User: The target is 5-formyltetrahydrofolate cyclo-ligase from Chlorobiaceae: MEFAIESKPELRKRLLARRRAMTLERWLSDSEKIQAHAASLPKLREAARVHCYVSMEHDREARTLELLEKLALEGKAVYMPYIEQGIMKTSIYHSAQKFRISVSAPPTPEPLVLSGEERFEVVFVPLTGFDRRGGRIGFGKGWYDRFFSRLSGHGIHPVKIGLAFSFQEVPSVPCDPWDEPLDMVVTENEIINCQYNSK

The starting design is a 76-residue minibinder: SKEKKARYALDELILKLAAGELTQEGLDKMEDYINKNFKGEDKKDLMEVYDELKEIYEMKISGEIEDPDDIFLKYR

In silico complex, binder last:
């Protein structure tokens, strides 16, 4: 029996269901490895300004809090997304940052300290799926694509790093013209350079 | 730690509710668990999450929505 190639929405739904099926123990263990591998990246060590999302932990998104806290304690300028009325804004992440948790929205920083900073050297990108060429599947709302488009319009090109479980890899992500590819993906098993280093 | 384990157990309940097992029984279990294991501001914050889930459940029961993921994924 042969199936047609999955559309982006079908693939997103299947991969999200698989992520939601992770046991607590596996989710914690793999998240710890992912964060440790990310923390080891030379591009992150060299960066002064880092943007990183705060995980929707109740939905088994790979954890980022330990990474965020580590970067803040190292003295880096750490930033996180804040979504307001369809726009991804930037908030400062402080060591021991508090959050308001919601099931229908990403964690909101409390206090919220908005920043006009855009010159991020590294941006960590949430995803539901990825391929080795840097294709990614988000949640279908285009938050990060619009974010990167805005940065690019201002001449800013951060290193884009996905944090993923290895099972989220697919052979090929369906590509749209507006998609912003990842430069790297970090899984519990490896660090993947997604770029087509040769053209 | 015991506090960490209690929070992980609560997150597991929330995950099951978000994944389409949004039921009155599940909500009752969540409320009971919060009341037994959390105090102060933590309890208040978690009860707000519970209230949000209960509202989504009521929307499902009334037929206002068919799939709770229409709400859970709105800002994701």

How does it sit on the target?

Advisor: All structures and outcomes here are computed predictions, not laboratory measurements. On binder helix 1, Y8 rests against target L24 and L28, while D11, E12, I14 and L15 line the target's E57–R60 loop. On helix 3, binder V49, E52 and L53 meet the target's I101–S104 loop. Helix 4 and the tail reach target residues including R20, A105 and F139.

User: Binder Y75 lies against target A105. What does Y75F do?

Advisor: The calculation is essentially indifferent, so the starting sequence remains the working design. F75 touches target I83, S104 and A105, and its backbone hydrogen-bonds to target W143. The hydroxyl seems dispensable in this setting.

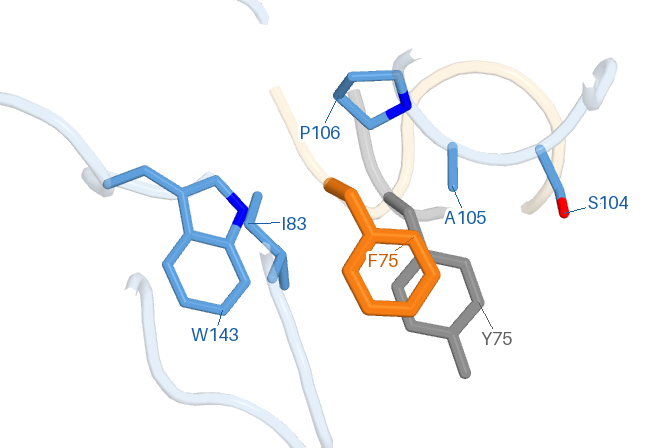
Y75F near target I83, A105 and W143, with the old side chain gray, the new one orange and target residues blue. Dashes in these pictures mark polar contacts in a single prediction; the text counts only contacts that most of the models share.

User: Binder D11 sits close to another acid, target E57. What about D11Y?

Advisor: The calculation favors it, and it enters the working design. Y11 lies against target E57, H58 and I101. It probably helps by replacing charge repulsion with a broad, neutral ring surface.

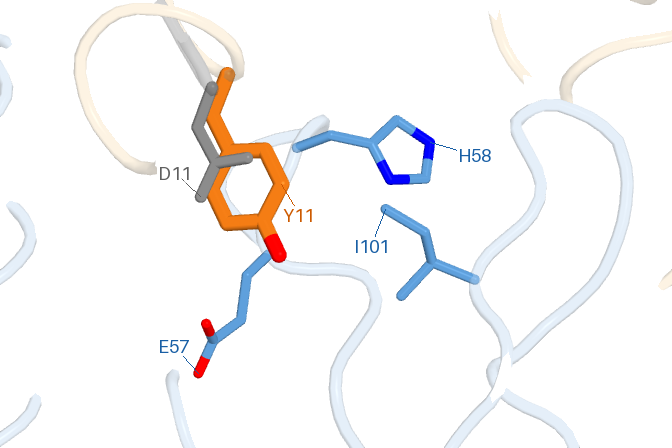
D11Y with target E57, H58 and I101.

User: Binder L15 contacts target R20, D59 and R60, and Y75 now contacts target I83, A105, P106 and W143. How does L15D with Y75V fare?

Advisor: It is strongly disfavored and is dropped. Neither new residue can be placed reliably. An acid near target D59 or the loss of the tail's ring could be responsible.

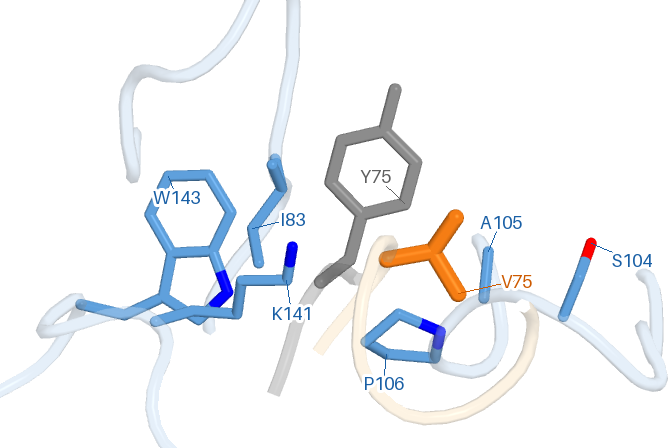
Y75V with target I83, A105, P106 and W143.

User: Binder A18 only grazes target R20, as binder I56 does target V103. What happens with A18K and I56L?

Advisor: This mutant is favored and becomes the working design. K18 forms a salt bridge with target D59, hydrogen-bonds to target H58 and touches target V103, while L56 stays peripheral. Lysine looks the likelier contributor, though the pair does not isolate it.

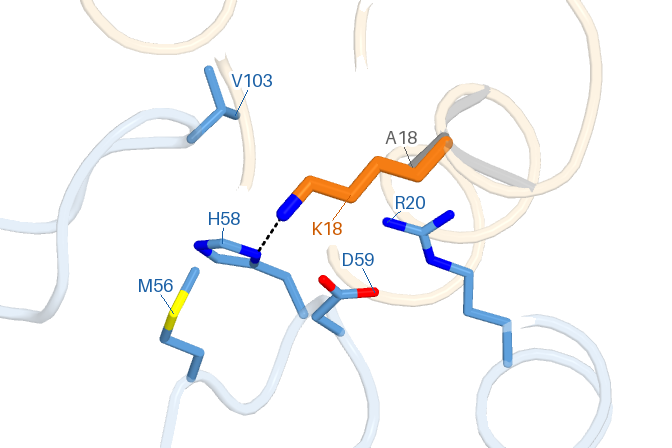
A18K with target H58, D59 and V103.

User: And L15E, where the leucine still meets target R20, D59 and R60?

Advisor: The calculation disfavors it heavily, so leucine stays. E15 still reaches target R20 but brings negative charge close to target D59. Repulsion probably outweighs any attraction to the nearby arginines.

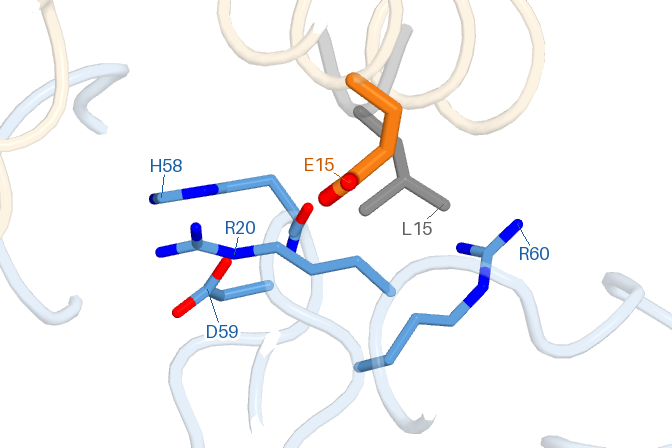
L15E with target R20, D59 and R60.

User: Binder L73 leans on target F139. What does L73N give?

Advisor: A favored mutant, which is carried forward. N73 also leans on target F139. Elsewhere, binder I14 gains target V103, and binder K18 trades target H58 and V103 for R20. These shifts offer no clear explanation.

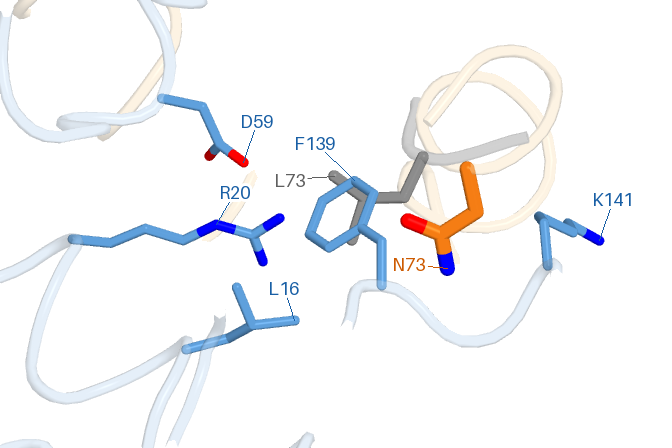
L73N with target L16, F139 and K141.

User: Binder L15 now touches target R20 and R60, while binder D45 has no consistent partner. What about L15T with D45N?

Advisor: The pair is sharply disfavored and is not kept. T15 only skims target R20 and H58, and N45 has no consistent partner either. Lost packing may matter, but so may removing the charge at 45.

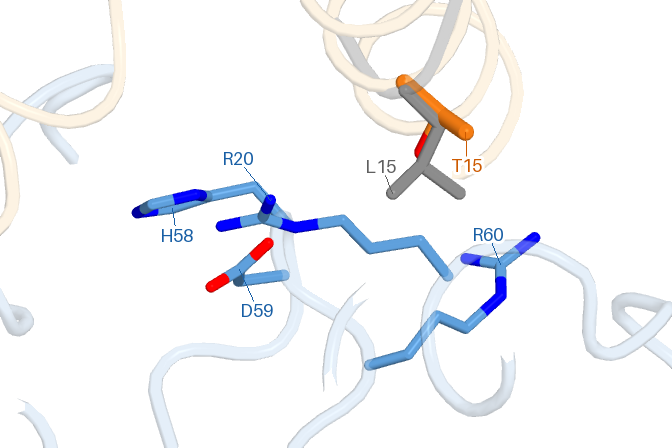
L15T with target R20, H58 and R60.

User: With binder Y75 now against target A105 and P106, how does Y75F fare?

Advisor: This time it is disfavored, and tyrosine stays. F75 meets target I83, A105 and W143, while binder I14 and L56 lose target V103 and binder E52 loses a hydrogen bond to the target S104 backbone. A mutation's effect apparently depends on the surrounding sequence.

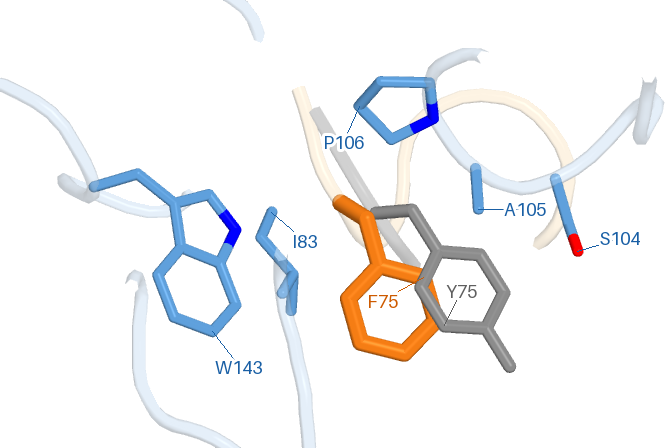
Y75F with target I83, A105, P106 and W143.

User: Binder E12 forms a salt bridge with target R60. Binder K18 forms one with target D59 and lies against target R20. What do E12Y and K18N do?

Advisor: The calculation strongly disfavors them, so both are discarded. Y12 finds no lasting contact, and N18 hardly reaches target R20 and D59. Losing two salt bridges is the likely cost, though their shares are unknown.

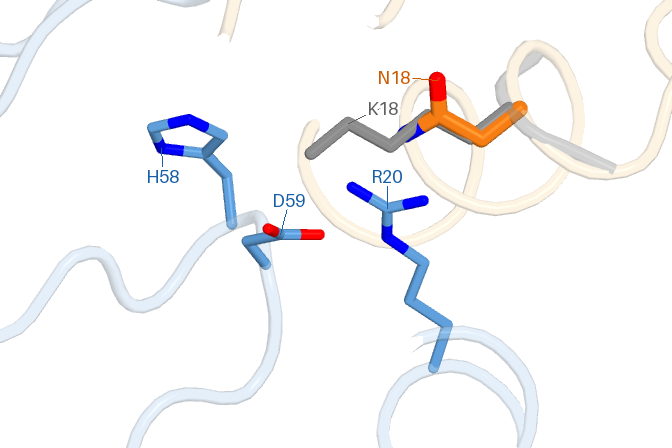
K18N with target R20, H58 and D59.

User: Binder Y8 covers target L24, W27 and L28. What about Y8L?

Advisor: That is disfavored, leaving the working design unchanged. L8 touches only target W27. Leucine is hydrophobic but seems too small to span this helical patch.

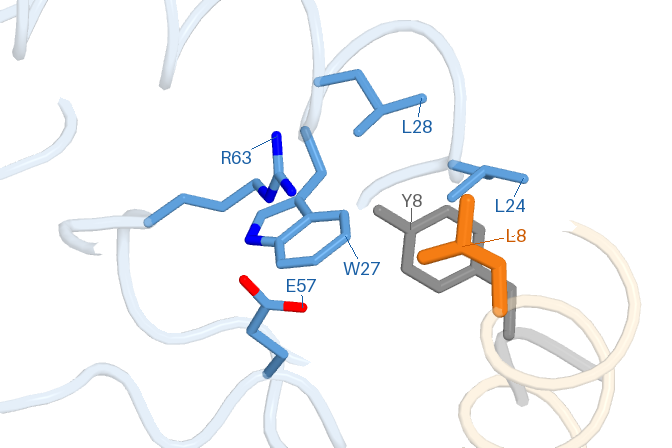
Y8L with target L24, W27 and L28.

User: Suppose L15P comes with Y75F, changing the residues that touch target R20 and R60, and target A105 and P106, respectively?

Advisor: The mutant is disfavored by a wide margin and is set aside. P15 meets target H58 and R60, and F75 adds target I83, but binder Y8 loses its whole patch. Proline may distort helix 1, although Y75F alone already carries a cost here.

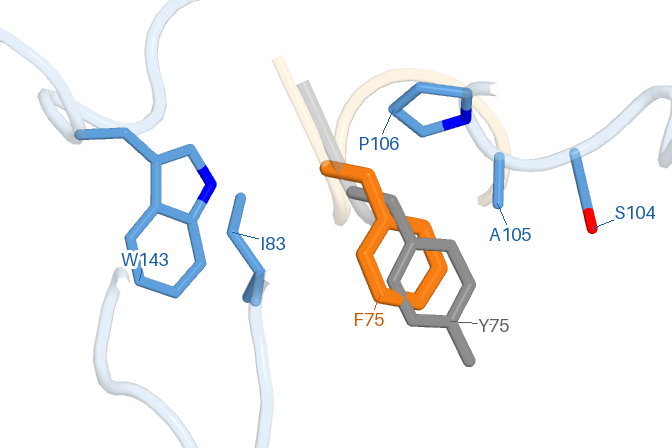
Y75F with target I83, A105 and P106.

User: Binder A9 has no stable contact, L15 touches target R20 and R60, and binder L56 touches target V103. What about A9G, L15T and L56I together?

Advisor: The calculation favors the trio, which forms the new working design. T15 keeps target R20 and hydrogen-bonds to the target H58 backbone. Binder K18 gains hydrogen bonds with target R20, H58 and V103, so helix 1 may settle differently. No single mutation can take credit, especially as L15T was strongly disfavored alongside D45N.

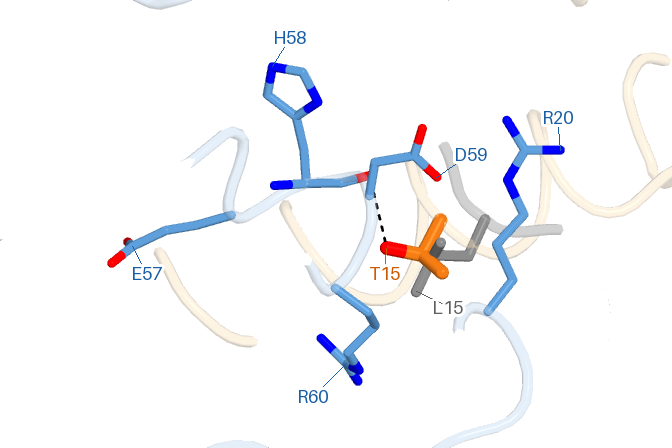
L15T with target R20, H58 and D59.

User: Binder V49 touches target I101, binder E52 hydrogen-bonds to target S102, S104 and the V103 backbone, and binder I71 brushes target S104. What do V49M, E52H and I71Y do?

Advisor: Together they are heavily disfavored, and none is retained. M49 contacts target I101 and V103, H52 contacts target V103, and Y71 contacts target S104. The added packing probably cannot replace the glutamate's hydrogen bonds, though any of the three could contribute.

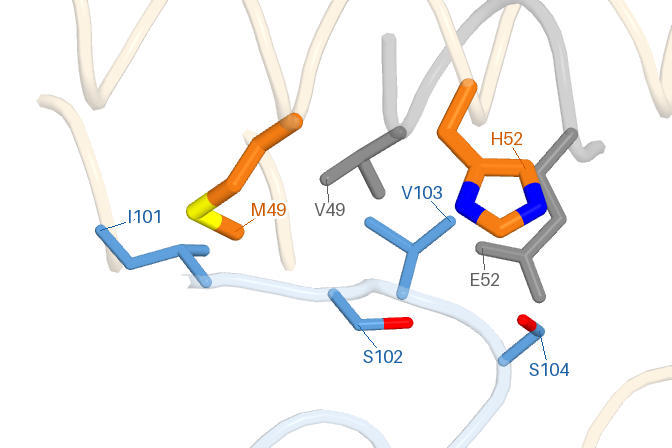
E52H and V49M with target I101, S102, V103 and S104.

User: Binder Y11 rests on target E57 and H58. What happens with Y11D?

Advisor: The reversal is strongly disfavored, so Y11 remains. The prediction gives D11 no dependable position, but the result fits renewed repulsion from target E57 and the loss of ring packing.

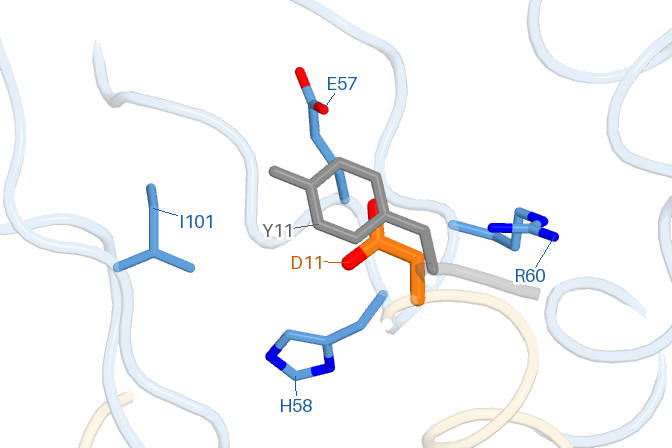
Y11D with target E57, H58 and R60.

User: Binder T15 touches target R20 and hydrogen-bonds to the target H58 backbone. And T15V?

Advisor: It comes out about level, and threonine stays. The similarly shaped V15 contacts target R20, H58 and R60. The hydrogen bond appears nonessential, perhaps because packing compensates.

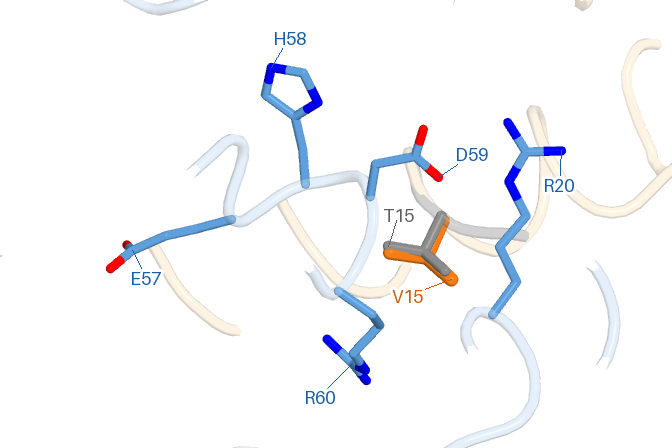
T15V with target R20, H58 and R60.

User: Binder I14 sits against target H58. How does I14N fare?

Advisor: The calculation disfavors it sharply, and isoleucine is kept. N14 hydrogen-bonds to target H58 and touches target V103, but binder T15 and K18 lose their own hydrogen bonds to that histidine. Asparagine may compete with its neighbors while giving up hydrophobic surface.

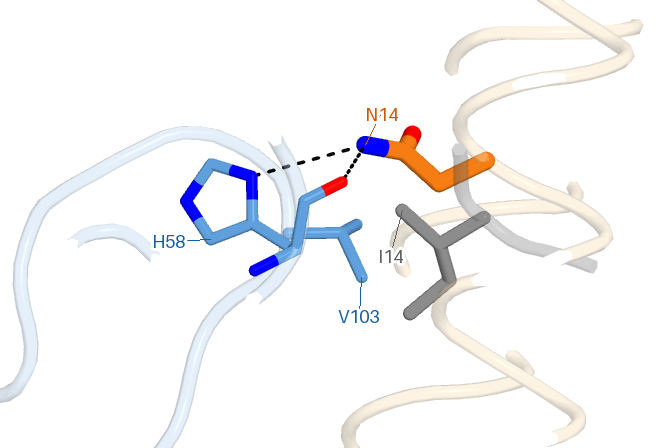
I14N with target H58 and V103.

User: Which design is best overall, and what does this target want from a binder?

Advisor: The best carries A9G, D11Y, L15T, A18K and L73N: SKEKKARYGLYELITKLKAGELTQEGLDKMEDYINKNFKGEDKKDLMEVYDELKEIYEMKISGEIEDPDDIFNKYR

It is strongly favored over the start, and its interface is predicted with confidence.

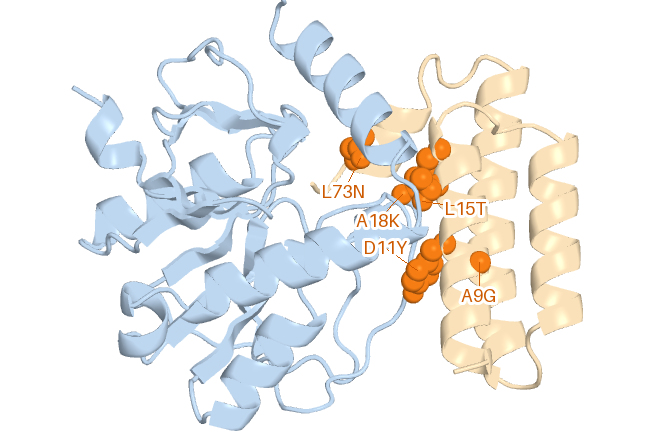
The final complex, with the target pale blue, the binder pale orange and side chains that differ from the start as orange spheres.

The predictions favor a helix 1 that complements the target's E57–R60 loop: tyrosine at 11, hydrophobic isoleucine at 14, an acid at 12 for target R60 and lysine at 18 for target D59. Binder position 15 suits uncharged leucine or, depending on context, threonine or valine. At binder position 8, tyrosine is preferred for spanning target L24, W27 and L28.

At the target's I101–S104 loop, the favored design offers hydrogen bonds from binder E52, flanked by hydrophobic V49 and L53. Farther along the binder, N73 is preferred to leucine, and Y75 lies against target I83, A105 and W143. Binder D69 and R76 form modelled salt bridges with target R20 and E61, though no mutant tests them.

The predictions argue against acids at binder positions 11 and 15, asparagine at 14, leucine at 8 and, in some contexts, phenylalanine at 75. On the less direct evidence of combined mutations, they also discourage proline at 15 and giving up the polar contacts of binder E12, K18 and E52.